Scientist: The target is UPF0102 protein A3I58_02750 from unclassified Candidatus Peregrinibacteria, possibly just one domain of it: MDKIKIGKIGESHAEQFLSSQSYEIIAKNFYCRYGEIDLIAVDFLNSRELVFVEVKTRTGDEFGEPEESVHYKKRQHILKTALHFMNISMKKAPRSWRVDVIAVKLDSQNRLKEIRHLKNIFNGN

The starting nanobody, numbered sequentially like the target: QVQLQESGGGLVQAGGSLRLSCAASERVFRYNAAGWFRQAPGREREFLAQITASRGRTYYAESVKDRTTISRDNAKNTVYLEMNNLNADDTGIYFCAAGILGRFSNPDEYDYWGQGTQVTVSS

In silico complex, binder last:
Amino acid sequence: MDKIKIGKIGESHAEQFLSSQSYEIIAKNFYCRYGEIDLIAVDFLNSRELVFVEVKTRTGDEFGEPEESVHYKKRQHILKTALHFMNISMKKAPRSWRVDVIAVKLDSQNRLKEIRHLKNIFNGN
Amino acid sequence: QVQLQESGGGLVQAGGSLRLSCAASERVFRYNAAGWFRQAPGREREFLAQITASRGRTYYAESVKDRTTISRDNAKNTVYLEMNNLNADDTGIYFCAAGILGRFSNPDEYDYWGQGTQVTVSS
């Protein structure tokens, strides 16, 4: 199983999770010249915010940076990509939007082991 | 420039059916929910129906849900409204709208609007 397939499995779990929490998925795998965003959704239940979602998928024994951390260059690419999405799909910027991380941990057989939703990871910056 | 254009309006007999189309000049319906509203003279715009972008879930105003269908064709950048069993209260200007945050009856949540198409129901 290559990393592309593992990433797609993780994204599918993240999408199902958000839907179960009353988010409306509006785009998947949005790409532009500035970068990519794994999921774009609206949090209709709580805040009615536009939410840009990075999905981090790990298999059981892998190590990586903490789920809430995003390297500075990756942050800038996410922000530019999010702004581009808003520019091409909306007449005006929304009052509120955020970036979230969904961390998906798979076992050694690529079955869902754990899922965490880290909201608003760029707050305070 | 995003432009939405409604078509299919006109004079309809009571008991008949309405079939409207809304064509977009850009791929706006790929990411935006699409909605239909109508406005009778002297009244506020009334929500009729919405279809979401990614999953195509549909939502309807209770007053029309048993006789109304919203659908879309992403390849044609077009959204459709069908409404059956029309009566005089269905007379008005019908508007197509699109928005990322558009949900249900709040027209302020929709970013793009068509010019509207007149529907007149005769007895």
């Amino acid at each position: 199983m290559d990393k592309i397939k593992i990433g797609k499995i993780g994204e599918s779990h993240a999408e199902q999770f958000l839907s179960s929490q009353s988010y409306e998925i509006i785009a998947k795998n949005f790409y532009c010249r500035y970068g990519e965003i794994d999921l774009i959704a609206v949090d209709f239940l709580n805040s009615r915010e536009l939410v840009f979602v990075e999905v981090k998928t790990r298999t059981g024994d892998e190590f990586g940076e903490p789920e809430e951390s995003v390297h500075y260059k990756k942050r800038q690419h996410i922000l530019k990509t999010a702004l581009h999405f808003m520019n091409i799909s909306m007449k005006k910027a929304p009052r509120s939007w955020r970036v979230d991380v969904i961390a998906v941990k798979l076992d050694s057989q690529n079955r869902l082991k754990e899922i965490r939703h880290l909201k608003n990871i760029f707050n305070g910056n | 420039q995003v432009q939405l254009q409604e078509s299919g309006g006109g004079l309809v007999q009571a008991g008949g059916s309405l079939r409207l189309s809304c064509a977009a000049s850009e791929r706006v319906f790929r990411y935006n929910a699409a909605g239909w509203f109508r406005q009778a003279p002297g009244r506020e715009r009334e929500f009729l129906a919405q279809i979401t972008a990614s999953r195509g879930r549909t939502y309807y105003a209770e007053s029309v849900k048993d006789r109304t269908t919203i659908s879309r064709d992403n390849a044609k950048n077009t959204v459709y409204l069908e409404m059956n069993n029309l009566n005089a209260d269905d007379t008005g200007i019908y508007f197509c709208a699109a928005g990322i945050l558009g949900r249900f009856s709040n027209p302020d949540e929709y970013d793009y609007w068509g010019q509207g198409t007149q529907v007149t129901v005769s007895s």

Colleague: Every structure and effect here is a prediction, and none rests on a binding measurement.

Scientist: What does the nanobody mutant with I100A and R103D do?

Colleague: The modelled interface deteriorates sharply. In the parent, I100 of CDR3 rests against the target's F85, S89 and M90, and R103 against its F44. The mutant cannot be placed reliably. Alanine offers less hydrophobic surface and aspartate reverses a charge, but either could be responsible.

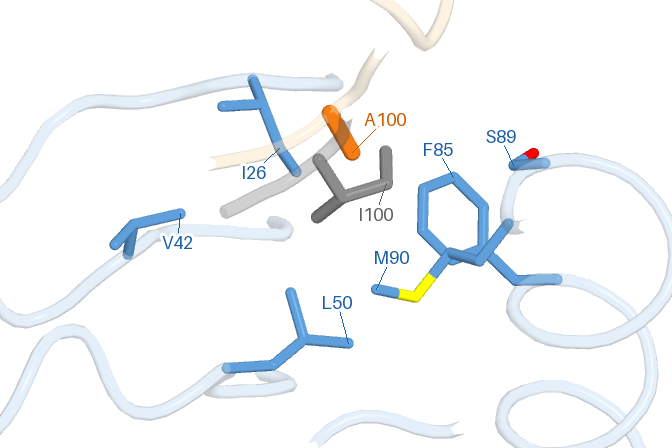
I100A near target I26, F85, S89 and M90, with the old side chain gray, the new one orange and target residues blue. In every panel, a dashed line is a polar contact in that particular model; the description keeps to bonds found in a majority of the models.

Scientist: And N32Q, in CDR1?

Colleague: It is predicted to strengthen binding greatly, and becomes the parent. Both amides hydrogen-bond to the target's S89 backbone, but the binder's V28 now also meets target I88. The longer glutamine may let the loop settle better while keeping that bond.

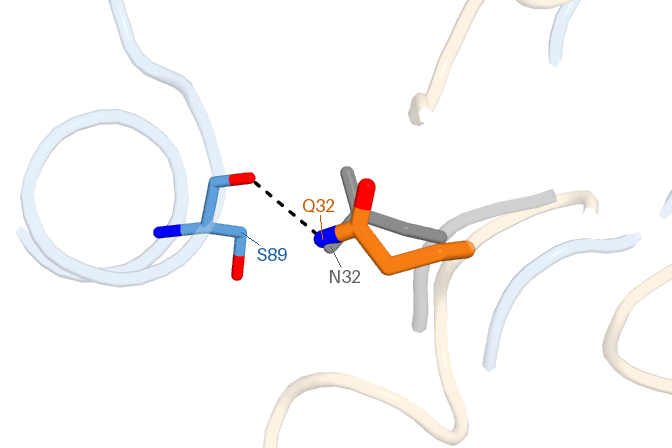
N32Q beside target S89.

Scientist: What about F104L, in CDR3?

Colleague: The modelled interaction is essentially unchanged, so the parent stays. Neither side chain touches the target consistently. The binder's A53 picks up target I26, with no evident benefit.

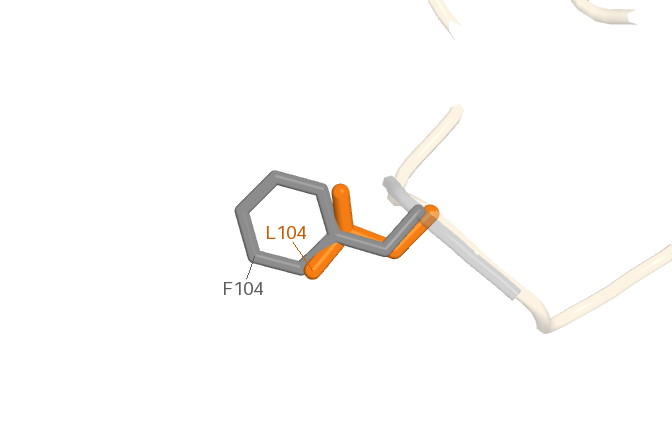
F104L, with no target residue close enough to draw.

Scientist: How does Y31N fare together with I100L?

Colleague: The modelled interaction gets much weaker. Y31 in CDR1 lies against the target's A27, F30 and F85. Asparagine keeps only F85, though it adds a hydrogen bond to the target's I26 backbone. Leucine at 100 retains F85, S89 and M90 but loses I26, which the binder's A53 now touches. Poorer coverage of this hydrophobic patch is a plausible cause, from either mutation or both.

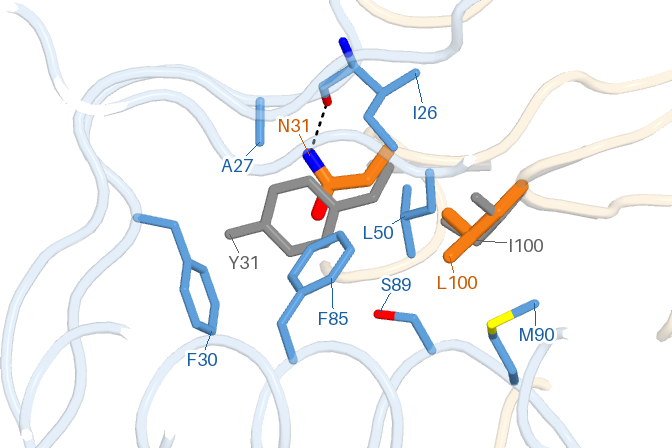
Y31N and I100L among target I26, A27, F30, F85, S89 and M90.

Scientist: What happens with E109N, in CDR3?

Colleague: It is predicted to be harmless, but no improvement, and is not kept. The salt bridge to target R48 becomes a hydrogen bond, and the side chains stay in contact. A negative charge seems dispensable here.

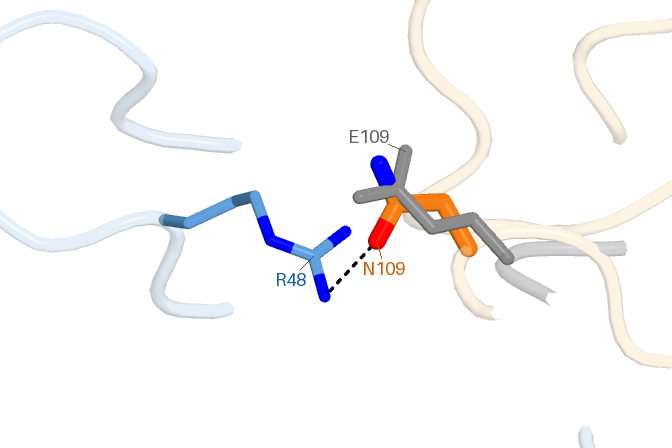
E109N beside target R48.

Scientist: And V28T with G102Y?

Colleague: The modelled interface improves, and this mutant becomes the parent. Threonine in CDR1 stays against target I88, as valine does, and its hydroxyl offers a hydrogen bond that appears with the I88 backbone in other models carrying it. In CDR3, glycine hardly reaches target F44, whereas tyrosine sets an aromatic ring against it. The binder's A53 also gains I26, while I100 loses M90. Either mutation could supply the benefit.

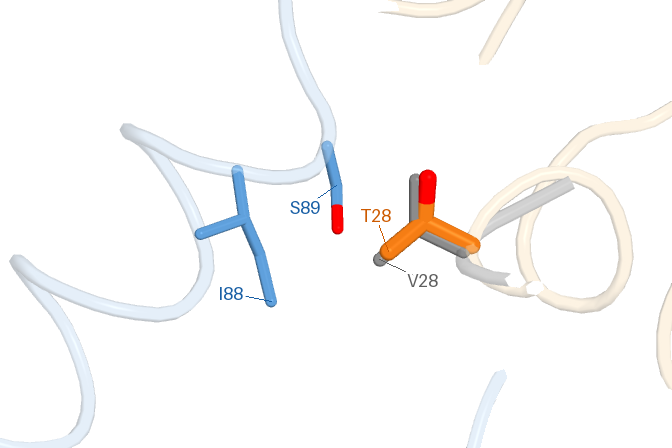
V28T near target I88 and S89.

Scientist: What do S54G and R103M do?

Colleague: Predicted binding holds about steady, and neither is carried forward. Glycine in CDR2 gives up most of serine's contact with target I25 and I26. R103 here lies against target R48, two positive charges side by side, and methionine keeps the contact without the repulsion. A loss and a gain may cancel, or both may matter little.

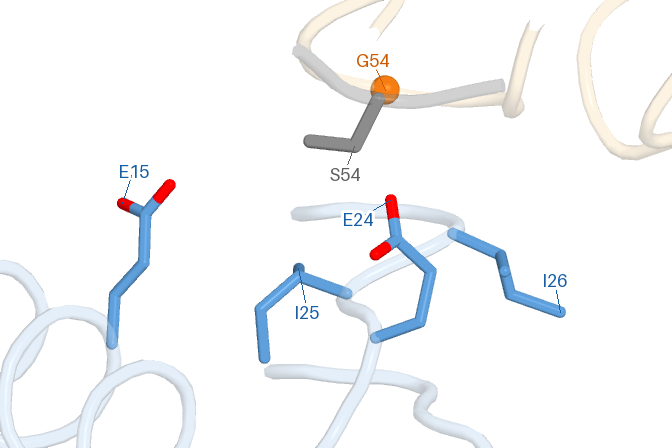
S54G near target E15, E24, I25 and I26.

Scientist: What about F104L on the present parent?

Colleague: This time the modelled interaction gets stronger, and the mutation joins the parent. Neither residue has a lasting target contact, so the contacts don't explain it. With tyrosine now at 102, leucine might suit the shape of CDR3 better, but that is conjecture.

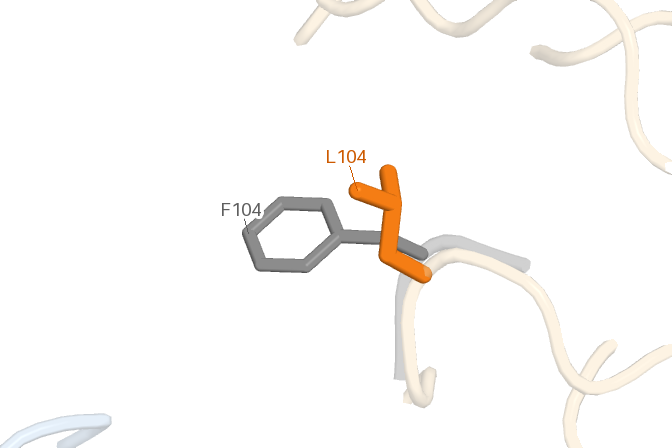
F104L in the design carrying T28 and Y102, with no target residue near enough to show.

Scientist: How about A53L and S54I, in CDR2?

Colleague: Together they are predicted to be very harmful. In the parent, A53 touches target I26, and S54 touches I25 and I26. The mutant has no dependable bound position. Although those partners are hydrophobic, there may be too little room against this strand for two bulky side chains.

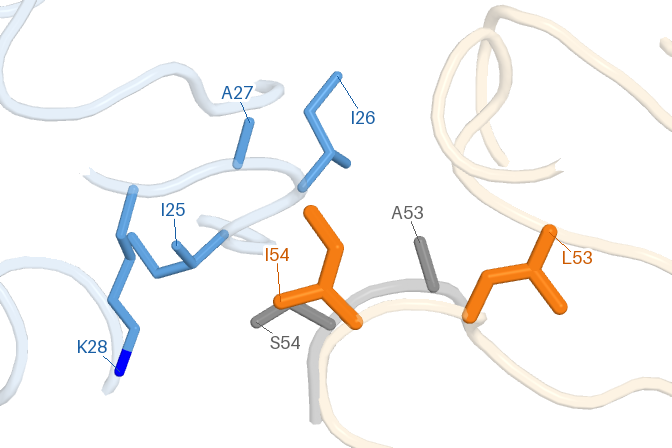
A53L and S54I overlaid on the parent's pose, near target I25, I26, A27 and K28.

Scientist: And G56S with R57V, in the same loop?

Colleague: The modelled interface is no better or worse, so the parent stands. Position 56 has no regular contact either way, and valine drops R57's marginal contact with target E24. Nearby, E24 trades its hydrogen bond with the binder's T52 for bonds with Y102 and the A53 backbone. The binder's S54 loses I26, and R55 loses its bond to S19. This region seems to accept more than one arrangement.

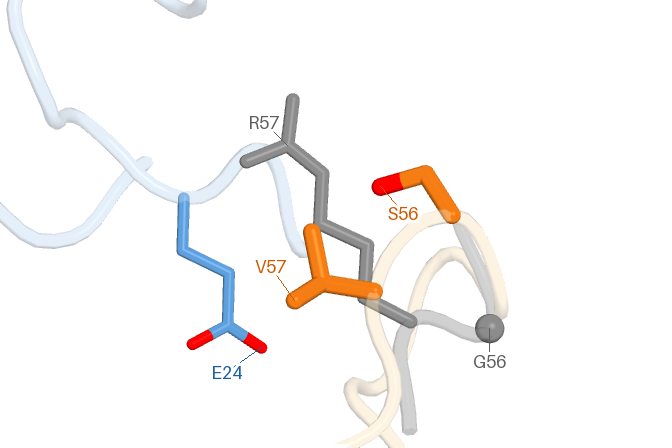
G56S and R57V near target E24.

Scientist: What does Y112D do, in CDR3?

Colleague: It is predicted to weaken binding severely. Tyrosine lies along target K91 and hydrogen-bonds to its backbone, while aspartate only grazes it. An acid might look a good match for lysine, but ring surface and reach appear to count for more.

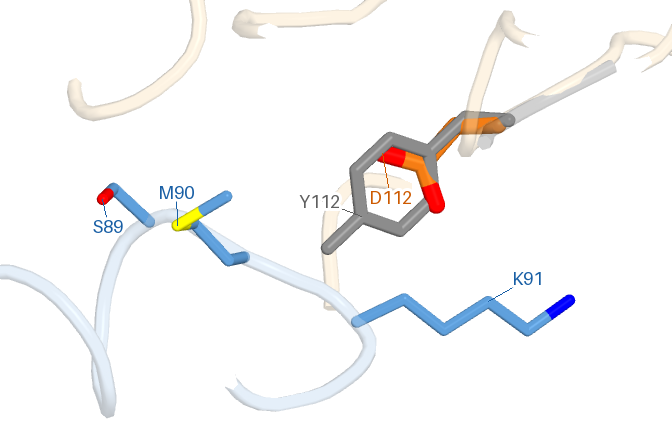
Y112D near target S89, M90 and K91.

Scientist: And E109Y?

Colleague: Its predicted effect is neutral, and it is left out. Tyrosine leans on target R48 in place of the salt bridge. As with asparagine, contact without charge seems sufficient.

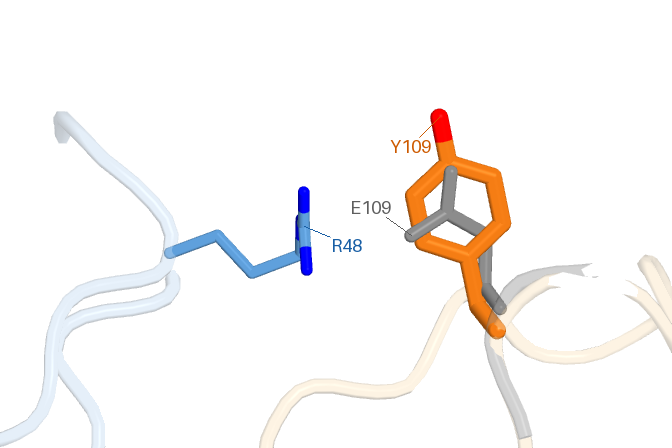
E109Y beside target R48.

Scientist: What about Y112N?

Colleague: The modelled interaction gets weaker, though less drastically than with aspartate. Asparagine also scarcely reaches target K91, and the binder's neighbouring D111 loses both its contact and its backbone hydrogen bond with K91. Since a neutral residue does harm too, the missing tyrosine is probably the shared problem.

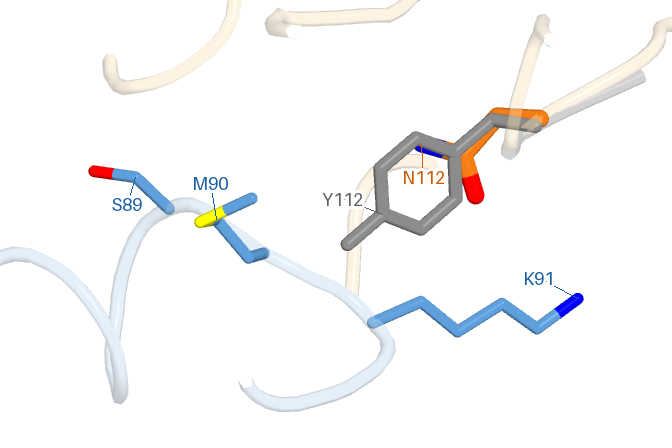
Y112N near target S89, M90 and K91.

Scientist: How does A53S fare with L101A?

Colleague: The modelled interface deteriorates badly. L101 in CDR3 nestles among the target's V42, E49, L50 and M90, and its backbone hydrogen-bonds to R48. Alanine loses all this and merely brushes F44, while the binder's R103 leaves R48. Serine at 53 gains a hydrogen bond to the target's I26 backbone, and the binder's D111 gains one to the K91 backbone. Losing the leucine anchor is the likelier cause, though neither mutation appears alone.

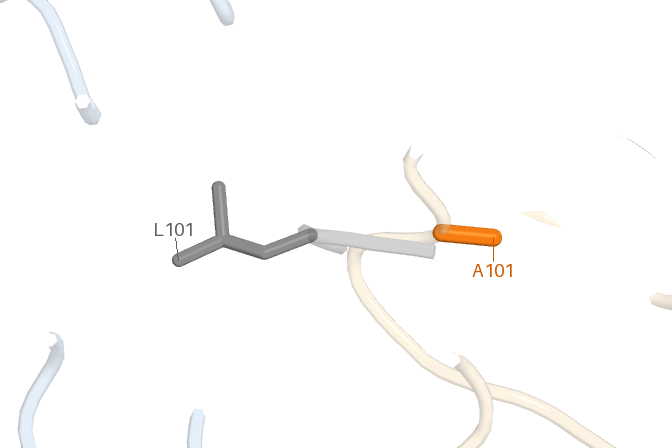
L101A with the parent overlaid on the mutant's pose, and no target residue close enough to draw.

Scientist: And T28I with T52R?

Colleague: That pair is predicted to weaken binding greatly. Isoleucine touches target F85 and S89 as well as I88, but cannot make threonine's hydrogen bond to the I88 backbone. In CDR2, arginine replaces T52's hydrogen bond to target E24 with a salt bridge and reaches F44, while the binder's Y102 gains a backbone bond to R48. The added contacts don't explain the decline, though the larger side chains may strain the fit.

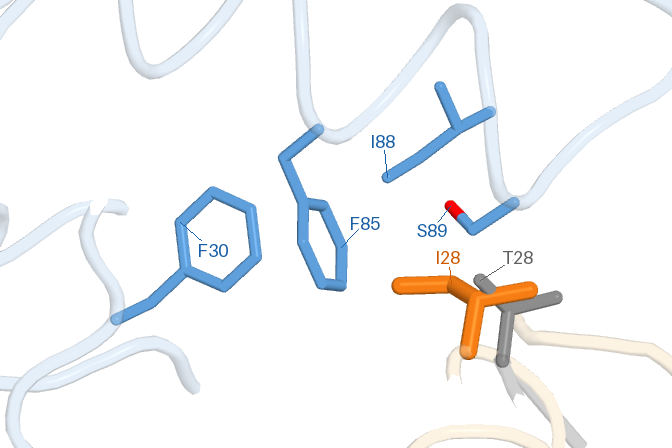
T28I near target F30, F85, I88 and S89.

Scientist: What happens with Y31R and Y112V?

Colleague: The modelled interaction gets far weaker, and no trustworthy bound arrangement emerges. The parent's Y31 covers target A27, F30 and F85, and its Y112 holds K91. Arginine brings charge to a hydrophobic patch, and valine lacks tyrosine's reach and hydroxyl. Both are plausible causes, and their shares can't be separated.

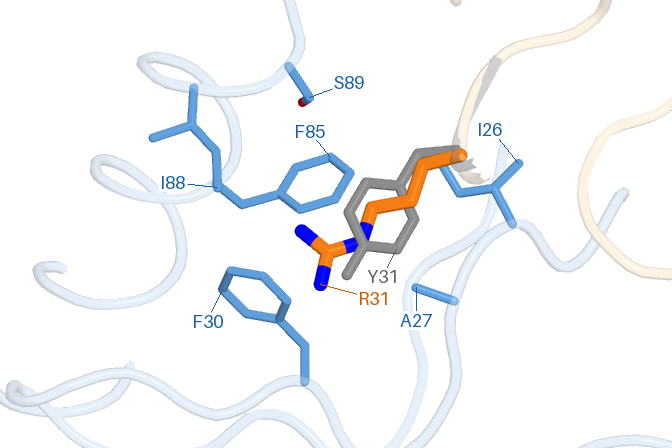
Y31R overlaid on the parent's pose, near target I26, A27, F30, F85, I88 and S89.

Scientist: Which design comes out best overall?

Colleague: The one carrying V28T, N32Q, G102Y and F104L. It is predicted to bind far better than the starting nanobody, with a confidently modelled interface: QVQLQESGGGLVQAGGSLRLSCAASERTFRYQAAGWFRQAPGREREFLAQITASRGRTYYAESVKDRTTISRDNAKNTVYLEMNNLNADDTGIYFCAAGILYRLSNPDEYDYWGQGTQVTVSS

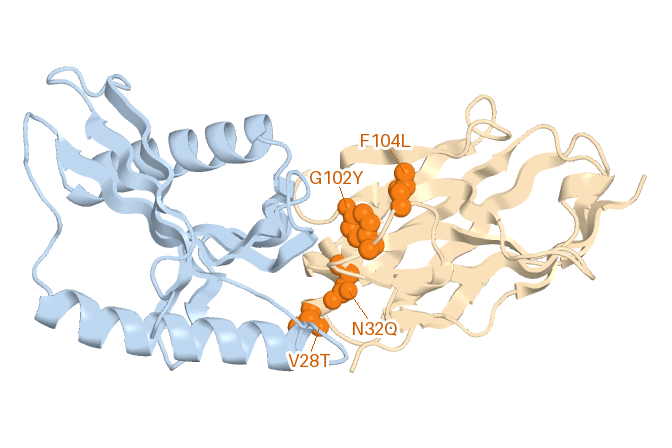
The whole final complex, with the target pale blue, the binder pale orange and side chains that differ from the start as orange spheres.

Scientist: So what does this target want from a binder?

Colleague: The predictions favor hydrophobic coverage with well-placed hydrogen bonds to the target's backbone. The clearest evidence supports the binder's Q32, bonding to S89, and Y112, lying along K91. They also favor keeping the binder's aromatic Y31 on A27, F30 and F85, its I100 on I26 and F85, and its L101 among V42, L50 and M90, though those positions only change in pairs. The binder's T28 at I88 and Y102 at F44 help as a pair, and L104 helps only on the parent containing them.

In CDR2, the predictions favor small residues at binder positions 52 to 54, facing the target's E24 to I26. Positions 56, 57 and 109 look tolerant, and the salt bridge to target R48 seems optional. They argue against short polar residues at 112, trimming the hydrophobic anchors, and crowding CDR2 with bulky side chains, even when a mutation promises an extra contact or an opposite charge.